# Substitutions in a minibinder against an Actinomycetes DUF3145 protein

The starting design was a helical minibinder of 80 residues, set against a DUF3145 domain-containing protein from Actinomycetes. Every structure and binding effect described here was computed, and none was measured.

Target: MTQGVLYVHSAPRALTPHIEWAASGVLSVPARIRWEDQPVGRGLQRAEMTWRGREDTGARLVSALRGMHEVRFEVTQESTAAVDGARWSCTPELGIHHAATDHAGNIVLTEDHVRGCMERAGDDPAALRRELGIALGSPWDEDLEIYRHAGEGVPMRWLHRVS

Starting binder: MSVREELREYLARMFRAFYEYLKEQGAGSEVFERLREQREIFLEIAEDFTEEELERFLRYQRVLFRRYFEELKLLVEALR

Folding the sequences together gives this model.
């Protein structure tokens, strides 16, 4: 038994019932998602919902939502004694980023993953920064940042520069 | 037939099929209640969405219908 959060950062209003149905199927209970407007664009909504379930629940939520390519979402799952925690991010432009997390929610990279980044980058420090950034999910975080902060005191004219 | 009428007719057939399946499987009250709540949501959509929203919704519904049915089958198995 574990828990986590589903963040829907952006979805067209027409897809919100499909998201609720998909989440309900994975969770085996009605998923009553409280939607609110996403000010980044007209007709967009966002939400967050805590969940509890088995240790495959996070992956199943991601699998259920990935077919709705207009949706920007993120799933977190807490670690248990048996499995590491996890974090998934999905955007239409980049697809899915997935990483293990520790019990504090920090992304964890294996030794082999880090060595792979170093080998691909060679002696180029900028390439190494890019490789490690991708492994840590930085491009997904950059894409999602505007959606996370919309309406939190950031002037809307500032947001025009990124959309 | 309008898009709104098509949606209502489609949903009636879909939920009728789901209810018959659940009866054949002897599913518990939790599964029936969940399906009934989802049906109520879809009926609200048929009333509240614009024509453009209904077309977008229905496009995904047709693609996702089989997936919804498979998830229902998995839920019934999980609760046995």
């Amino acid at each position: 038994m574990t828990q986590g959060v589903l963040y829907v950062h952006s979805a067209p209003r027409a897809l919100t019932p499909h998201i609720e149905w998909a989440a309900s199927g994975v969770l085996s209970v009605p998923a009553r998602i409280r939607w609110e407007d996403q000010p980044v664009g007209r007709g967009l909504q966002r939400a967050e919902m805590t969940w509890r379930g088995r240790e495959d629940t996070g992956a199943r939520l991601v699998s259920a939502l990935r077919g709705m390519h207009e949706v920007r979402f993120e799933v977190t799952q807490e670690s248990t004694a048996a499995v590491d925690g996890a974090r998934w991010s999905c955007t239409p432009e980049l697809g899915i980023h997935h990483a293990a997390t520790d019990h504090a929610g920090n992304i964890v990279l294996t030794e082999d993953h880090v060595r792979g980044c170093m080998e691909r980058a060679g002696d180029d420090p900028a390439a190494l920064r890019r490789e490690l950034g991708i492994a840590l999910g930085s491009p997904w975080d950059e894409d999602l940042e505007i959606y996370r902060h919309a309406g939190e005191g950031v002037p809307m004219r500032w947001l025009h520069r990124v959309s | 037939m309008s898009v709104r009428e098509e949606l209502r007719e489609y949903l009636a057939r879909m939920f009728r099929a789901f209810y018959e399946y659940l009866k054949e499987q002897g599913a518990g009250s939790e599964v029936f209640e969940r399906l009934r709540e989802q049906r109520e949501i879809f009926l609200e959509i048929a009333e509240d969405f614009t024509e453009e929203e209904l077309e977008r919704f229905l496009r995904y519904q047709r693609v996702l219908f089989r997936r919804y049915f498979e998830e229902l089958k998995l839920l019934v198995e999980a609760l046995r």

The binder lay along the target helix that carries Pro17, His18 and Trp21. Its first two helices covered Trp21, and the loop after helix 2 touched Arg13, Ala14 and Pro17. Helix 3 ran past His18 and Met68, with salt bridges to the target's Arg13 and Arg60.

## 1. E37Y

With E37Y, recognition of the target was predicted to continue essentially unaltered, so the starting design remained the baseline. In binder helix 2, Glu37 only grazed the target's Pro30 and Arg32, and tyrosine just brushed Arg32. Neither side chain seemed close enough to contribute much.

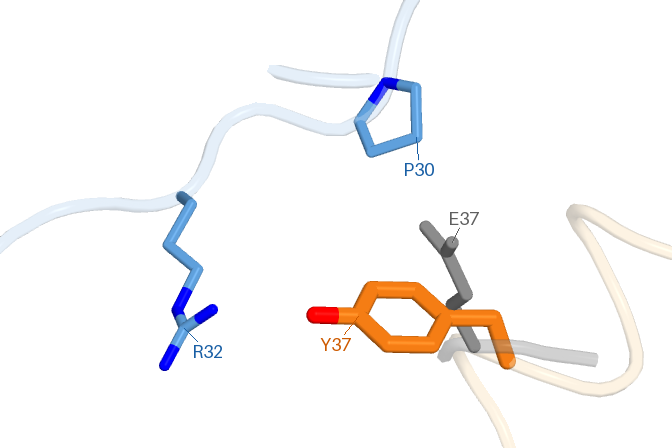
E37Y beside Pro30 and Arg32, with the old side chain gray, the new one orange and target residues blue. Each close-up shows one of several predicted models, with close polar atoms joined by dashes; only those that persist from model to model count as bonds in the text.

## 2. R34D and R67S

The variant carrying R34D and R67S was predicted to underperform the baseline and was dropped. Arg34 in helix 2 had rested on the target's Ser24, and Arg67 in helix 3 on its Ala64. The variant had no reliable pose. Shorter side chains may have lost that reach, but their effects could not be separated.

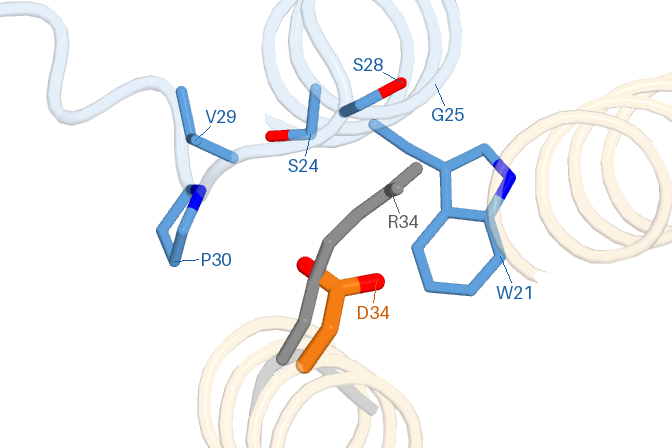
R34D laid onto the earlier pose, near target Ser24, Gly25 and Ser28.

## 3. F49L

For F49L, the predicted consequence was worse binding, and phenylalanine stayed. From the binder's loop, Phe49 had covered the target's Arg13, Ala14 and Pro17. With leucine, the binder could not be placed with confidence. Leucine is hydrophobic too, so the size or flat face of the ring probably mattered.

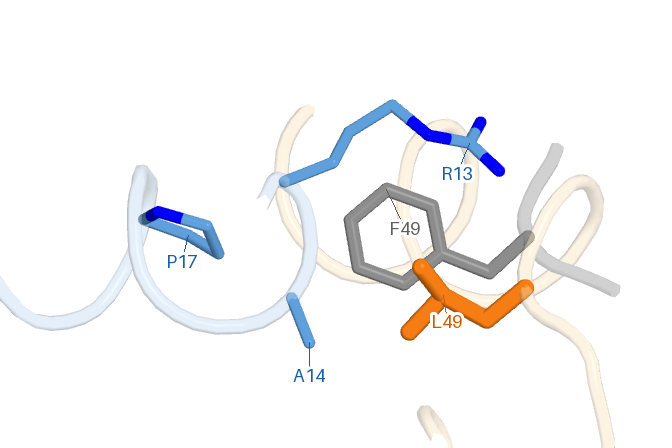
F49L with target Arg13, Ala14 and Pro17.

## 4. Y68R

The modelled interface after Y68R was plausibly as stable as before, and the baseline stood. Tyr68 in helix 3 hydrogen-bonded to the target's His18 and leaned on His18 and Trp21. Arginine did the same, presumably because its flat, polar tip can also both stack and donate hydrogen bonds.

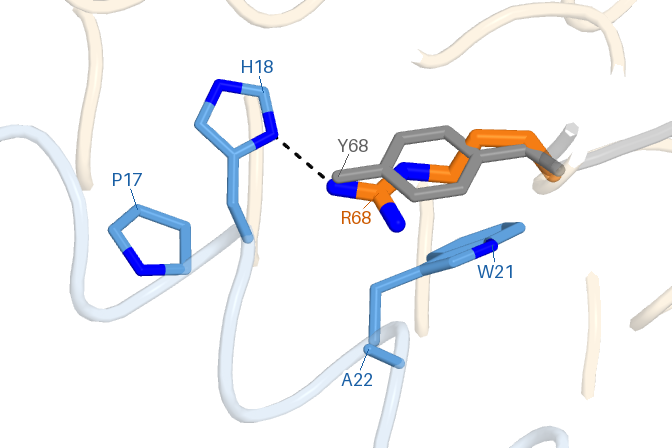
Y68R with target Pro17, His18, Trp21 and Ala22.

## 5. I45R

When I45R was introduced, predicted binding improved greatly, and this variant became the baseline. Ile45 in helix 2 had simply packed against the target's Pro17. Arginine kept that contact while adding a hydrogen bond to Thr16 and a salt bridge to Glu20. Its long stem apparently served as the hydrophobic part while its charged end reached partners that isoleucine could not use.

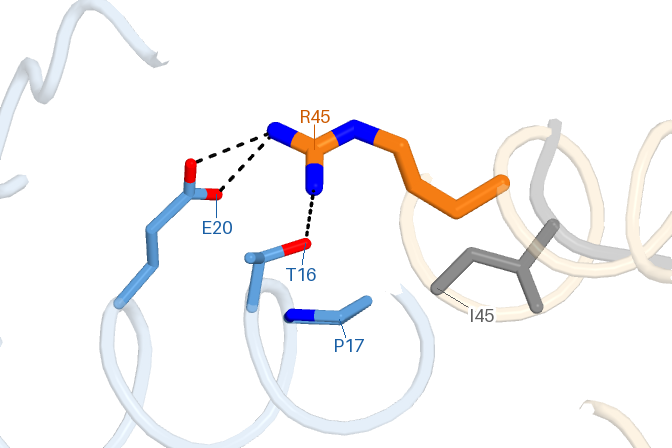
I45R with target Thr16, Pro17 and Glu20.

## 6. R45Y and L64Q

Given R45Y and L64Q, the binder was expected to bind far worse, so neither was kept. Tyr45 still touched the target's Pro17 and hydrogen-bonded to Glu20 and Trp35, but the salt bridge and the Thr16 bond were gone. In helix 3, Leu64 had sat against the target's His18 and Met68, whereas polar Gln64 made no lasting contact. The pose also shifted, and either substitution could have been responsible.

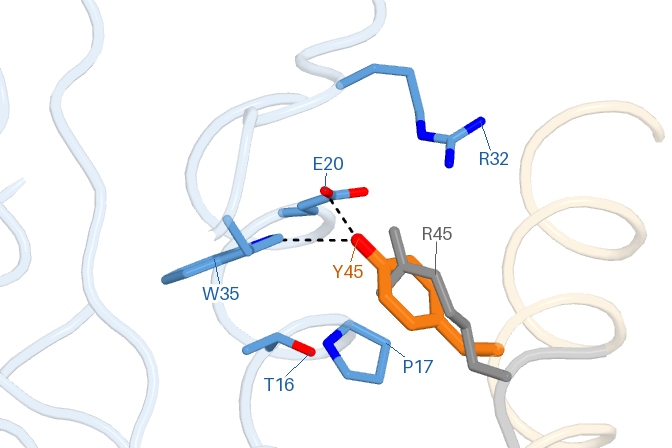
R45Y with target Thr16, Pro17, Glu20 and Trp35.

## 7. R56Y

With R56Y, recognition was predicted to deteriorate sharply, and the baseline was retained. Arg56 in helix 3 had lain across the target's Pro12, Ala14 and Leu15 and formed a salt bridge with Glu70. Tyrosine only packed against Glu70. The rigid ring may have been unable to settle onto the nonpolar patch.

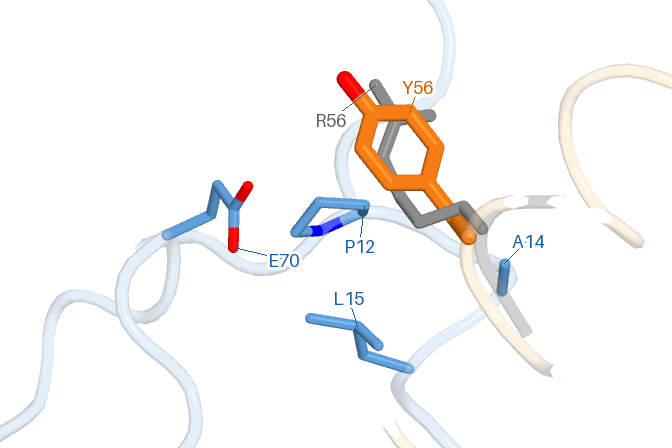
R56Y with target Pro12, Ala14, Leu15 and Glu70.

## 8. E53L and E71G

The pair E53L and E71G fell far below the baseline in the predictions and was discarded. In helix 3, Glu53 had paired with the target's Arg13 and touched Ala14, while Glu71 by now rested on Gly25. No dependable pose emerged. Losing the charge pair could explain this, as could glycine loosening the helix.

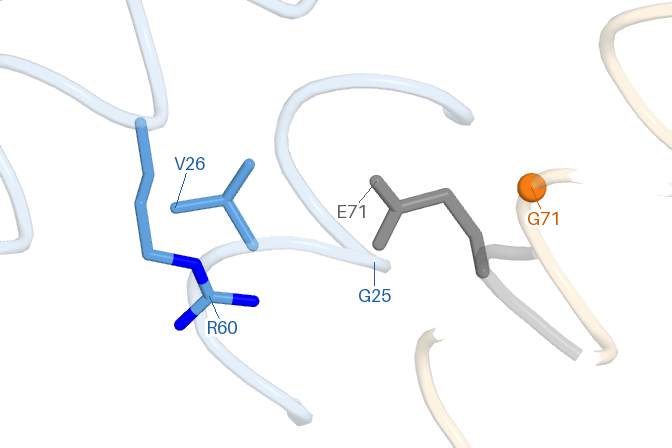
E71G laid onto the earlier pose, near target Gly25, Val26 and Arg60.

## 9. Y60K

Y60K made predicted binding much worse and was not carried forward. Tyr60 in helix 3 had packed against the target's Leu15, Met68 and Glu70, hydrogen-bonding to the last. The variant docked differently, with lysine at the target's Glu20 and the backbone of Ile33. That new salt bridge came with a different pose, suggesting that tyrosine had helped hold the original one.

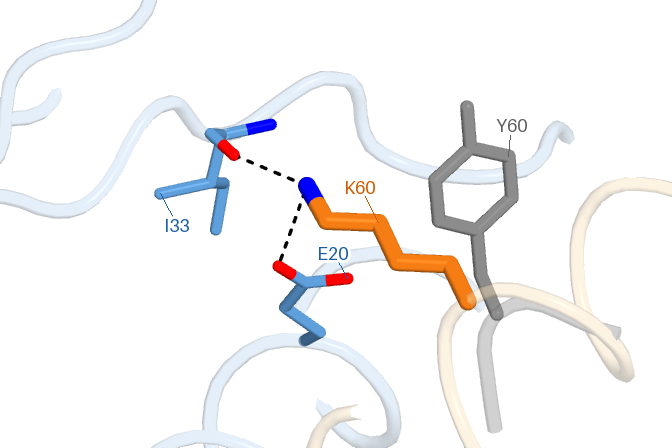
Y60K near target Glu20 and Ile33, with the old binder laid onto the new pose.

## 10. R45K

After R45K, the modelled interface was plausibly less stable, so arginine stayed. Lysine preserved the packing on the target's Pro17 and the salt bridge to Glu20, but lost the hydrogen bond to Thr16. Charge alone seemed insufficient, since arginine's broader tip can engage both polar partners at once.

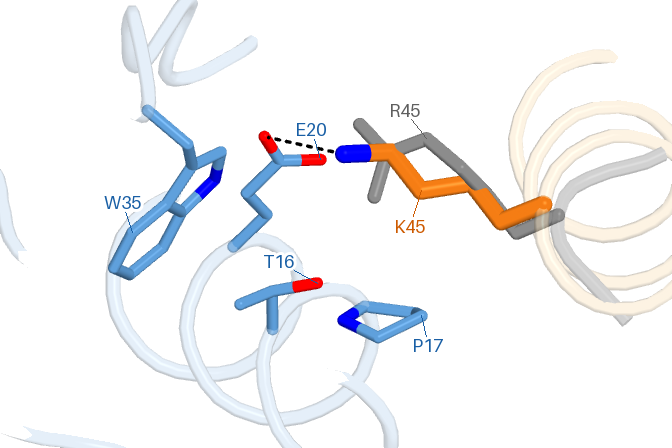
R45K with target Thr16, Pro17, Glu20 and Trp35.

## 11. F49G

When F49G was introduced, predicted binding weakened greatly, and the baseline was unchanged. Glycine removed the side chain that had covered the target's Arg13, Ala14 and Pro17, and no trustworthy pose remained. A more flexible loop may have compounded the lost packing.

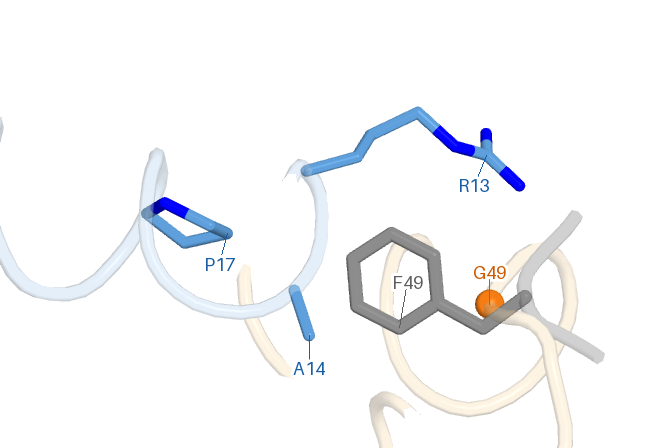
F49G laid onto the earlier pose, with target Arg13, Ala14 and Pro17.

## 12. F49H

Given F49H, the binder was expected to bind far worse, and Phe49 was again retained. Histidine offered a ring to the same target patch, but a smaller and more polar one, and its pose was uncertain. Together with leucine and glycine, this suggested a need for a ring both large and hydrophobic.

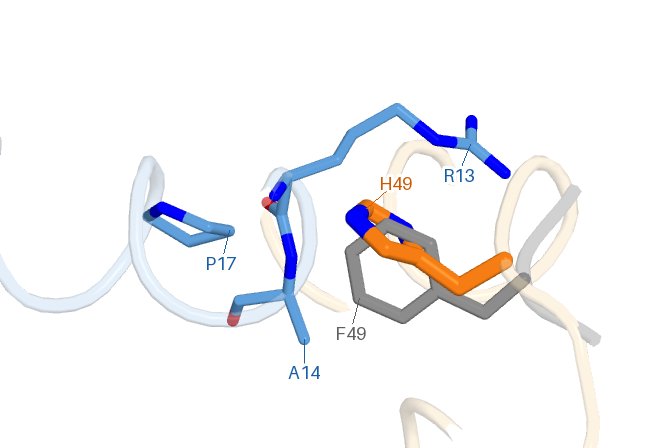
F49H laid onto the earlier pose, with target Arg13, Ala14 and Pro17.

## 13. M14A and D48S

With M14A and D48S, predicted recognition stayed about the same, and neither was adopted. In binder helix 1, Met14 had touched the target's Trp21, which alanine no longer reached steadily. In helix 2, Ser48 kept the backbone hydrogen bond that Asp48 had made with the target's Arg13 and added another. The effects may have been small or may have cancelled.

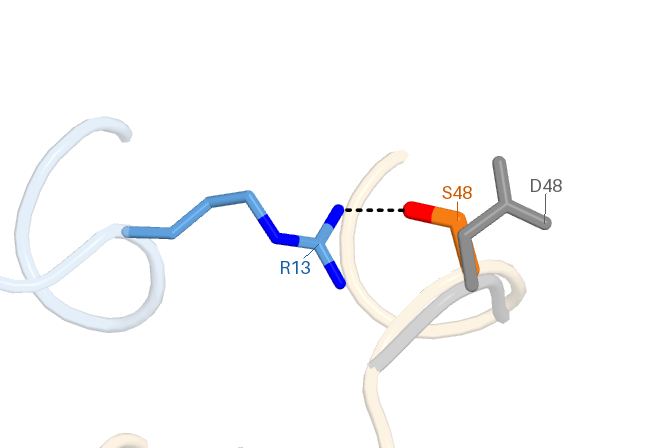
D48S with target Arg13.

## 14. E37Y and Q61S

The combination of E37Y and Q61S was predicted to outperform the baseline and replaced it. Glu37 had no stable contact, but Tyr37 now packed on the target's Pro30 and hydrogen-bonded to Arg32. In helix 3, Ser61 hydrogen-bonded to the target's His18, where Gln61 had only packed. The binder's Phe42 also gained contact with His18, although Phe57 lost its backbone bond there.

Serine's small size may have let the surfaces fit more closely. E37Y alone had made little difference, but on an earlier baseline, so the gain could not be assigned to either substitution.

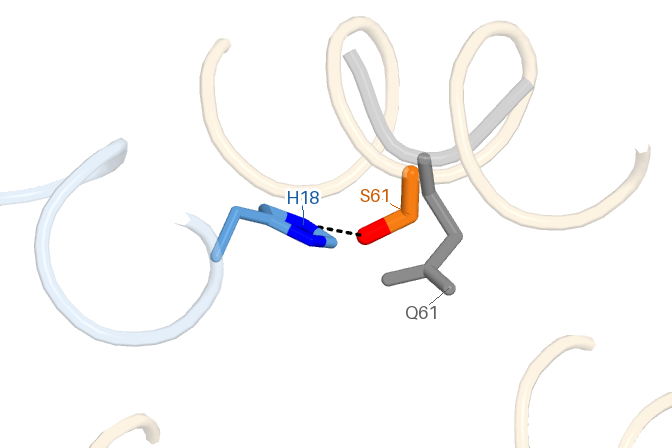
Q61S with target His18.

## 15. R56L

R56L improved predicted binding and was kept. In this baseline, Arg56 touched the target's Pro12 and formed a salt bridge with Glu70. Leucine gave up the bridge but covered Pro12, Ala14 and Leu15. The binder's Phe57 regained its backbone bond to His18, while Tyr37 lost its bond to Arg32. Tyrosine at position 56 had also lost the bridge but missed this patch, so nonpolar fit probably mattered more than charge.

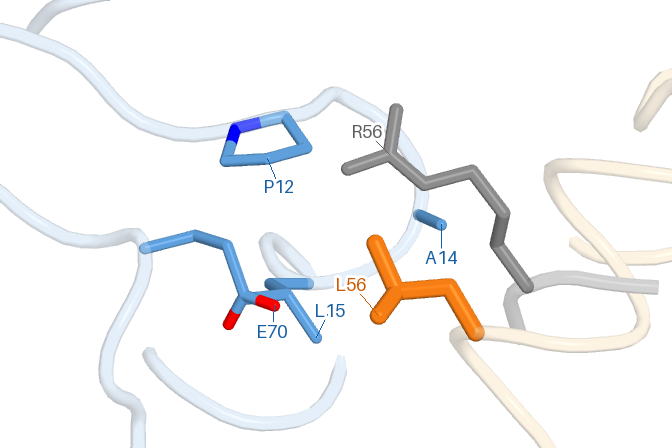
R56L with target Pro12, Ala14, Leu15 and Glu70.

## What the predictions favor for this target

The best design carried E37Y, I45R, R56L and Q61S. It was predicted to bind far better than the starting design, with a confidently modelled interface.

Final binder: MSVREELREYLARMFRAFYEYLKEQGAGSEVFERLRYQREIFLERAEDFTEEELELFLRYSRVLFRRYFEELKLLVEALR

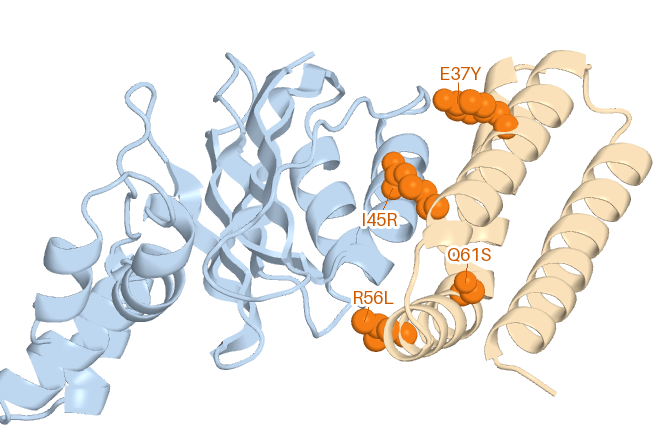
The final complex, with the target pale blue, the binder pale orange and side chains that differ from the start as orange spheres.

The predictions favored hydrophobic cover along the target helix, with well-placed polar bonds beside it. On the binder, that meant phenylalanine at 49 over Arg13, Ala14 and Pro17, and arginine at 45 reaching both Thr16 and Glu20. It also meant leucine at 56 on Pro12, Ala14 and Leu15, and tyrosine at 60 against Leu15, Met68 and Glu70. Binder Phe15, Phe18, Phe42 and Phe57 supplied further packing around Pro17, His18 and Trp21, though they were never varied.

Position 68 accepted either tyrosine or arginine. Ser61 and Tyr37 were favored only as a pair, and of the two only Ser61 held a steady contact in the final model.

The substitutions to avoid, by these predictions, were smaller or more polar residues at 49, lysine at 45 or 60, and tyrosine at 56. Binder Arg34, Glu53, Leu64, Arg67 and Glu71 were changed only in pairs that fared worse, so keeping them was the cautious choice, though their individual importance remained unknown.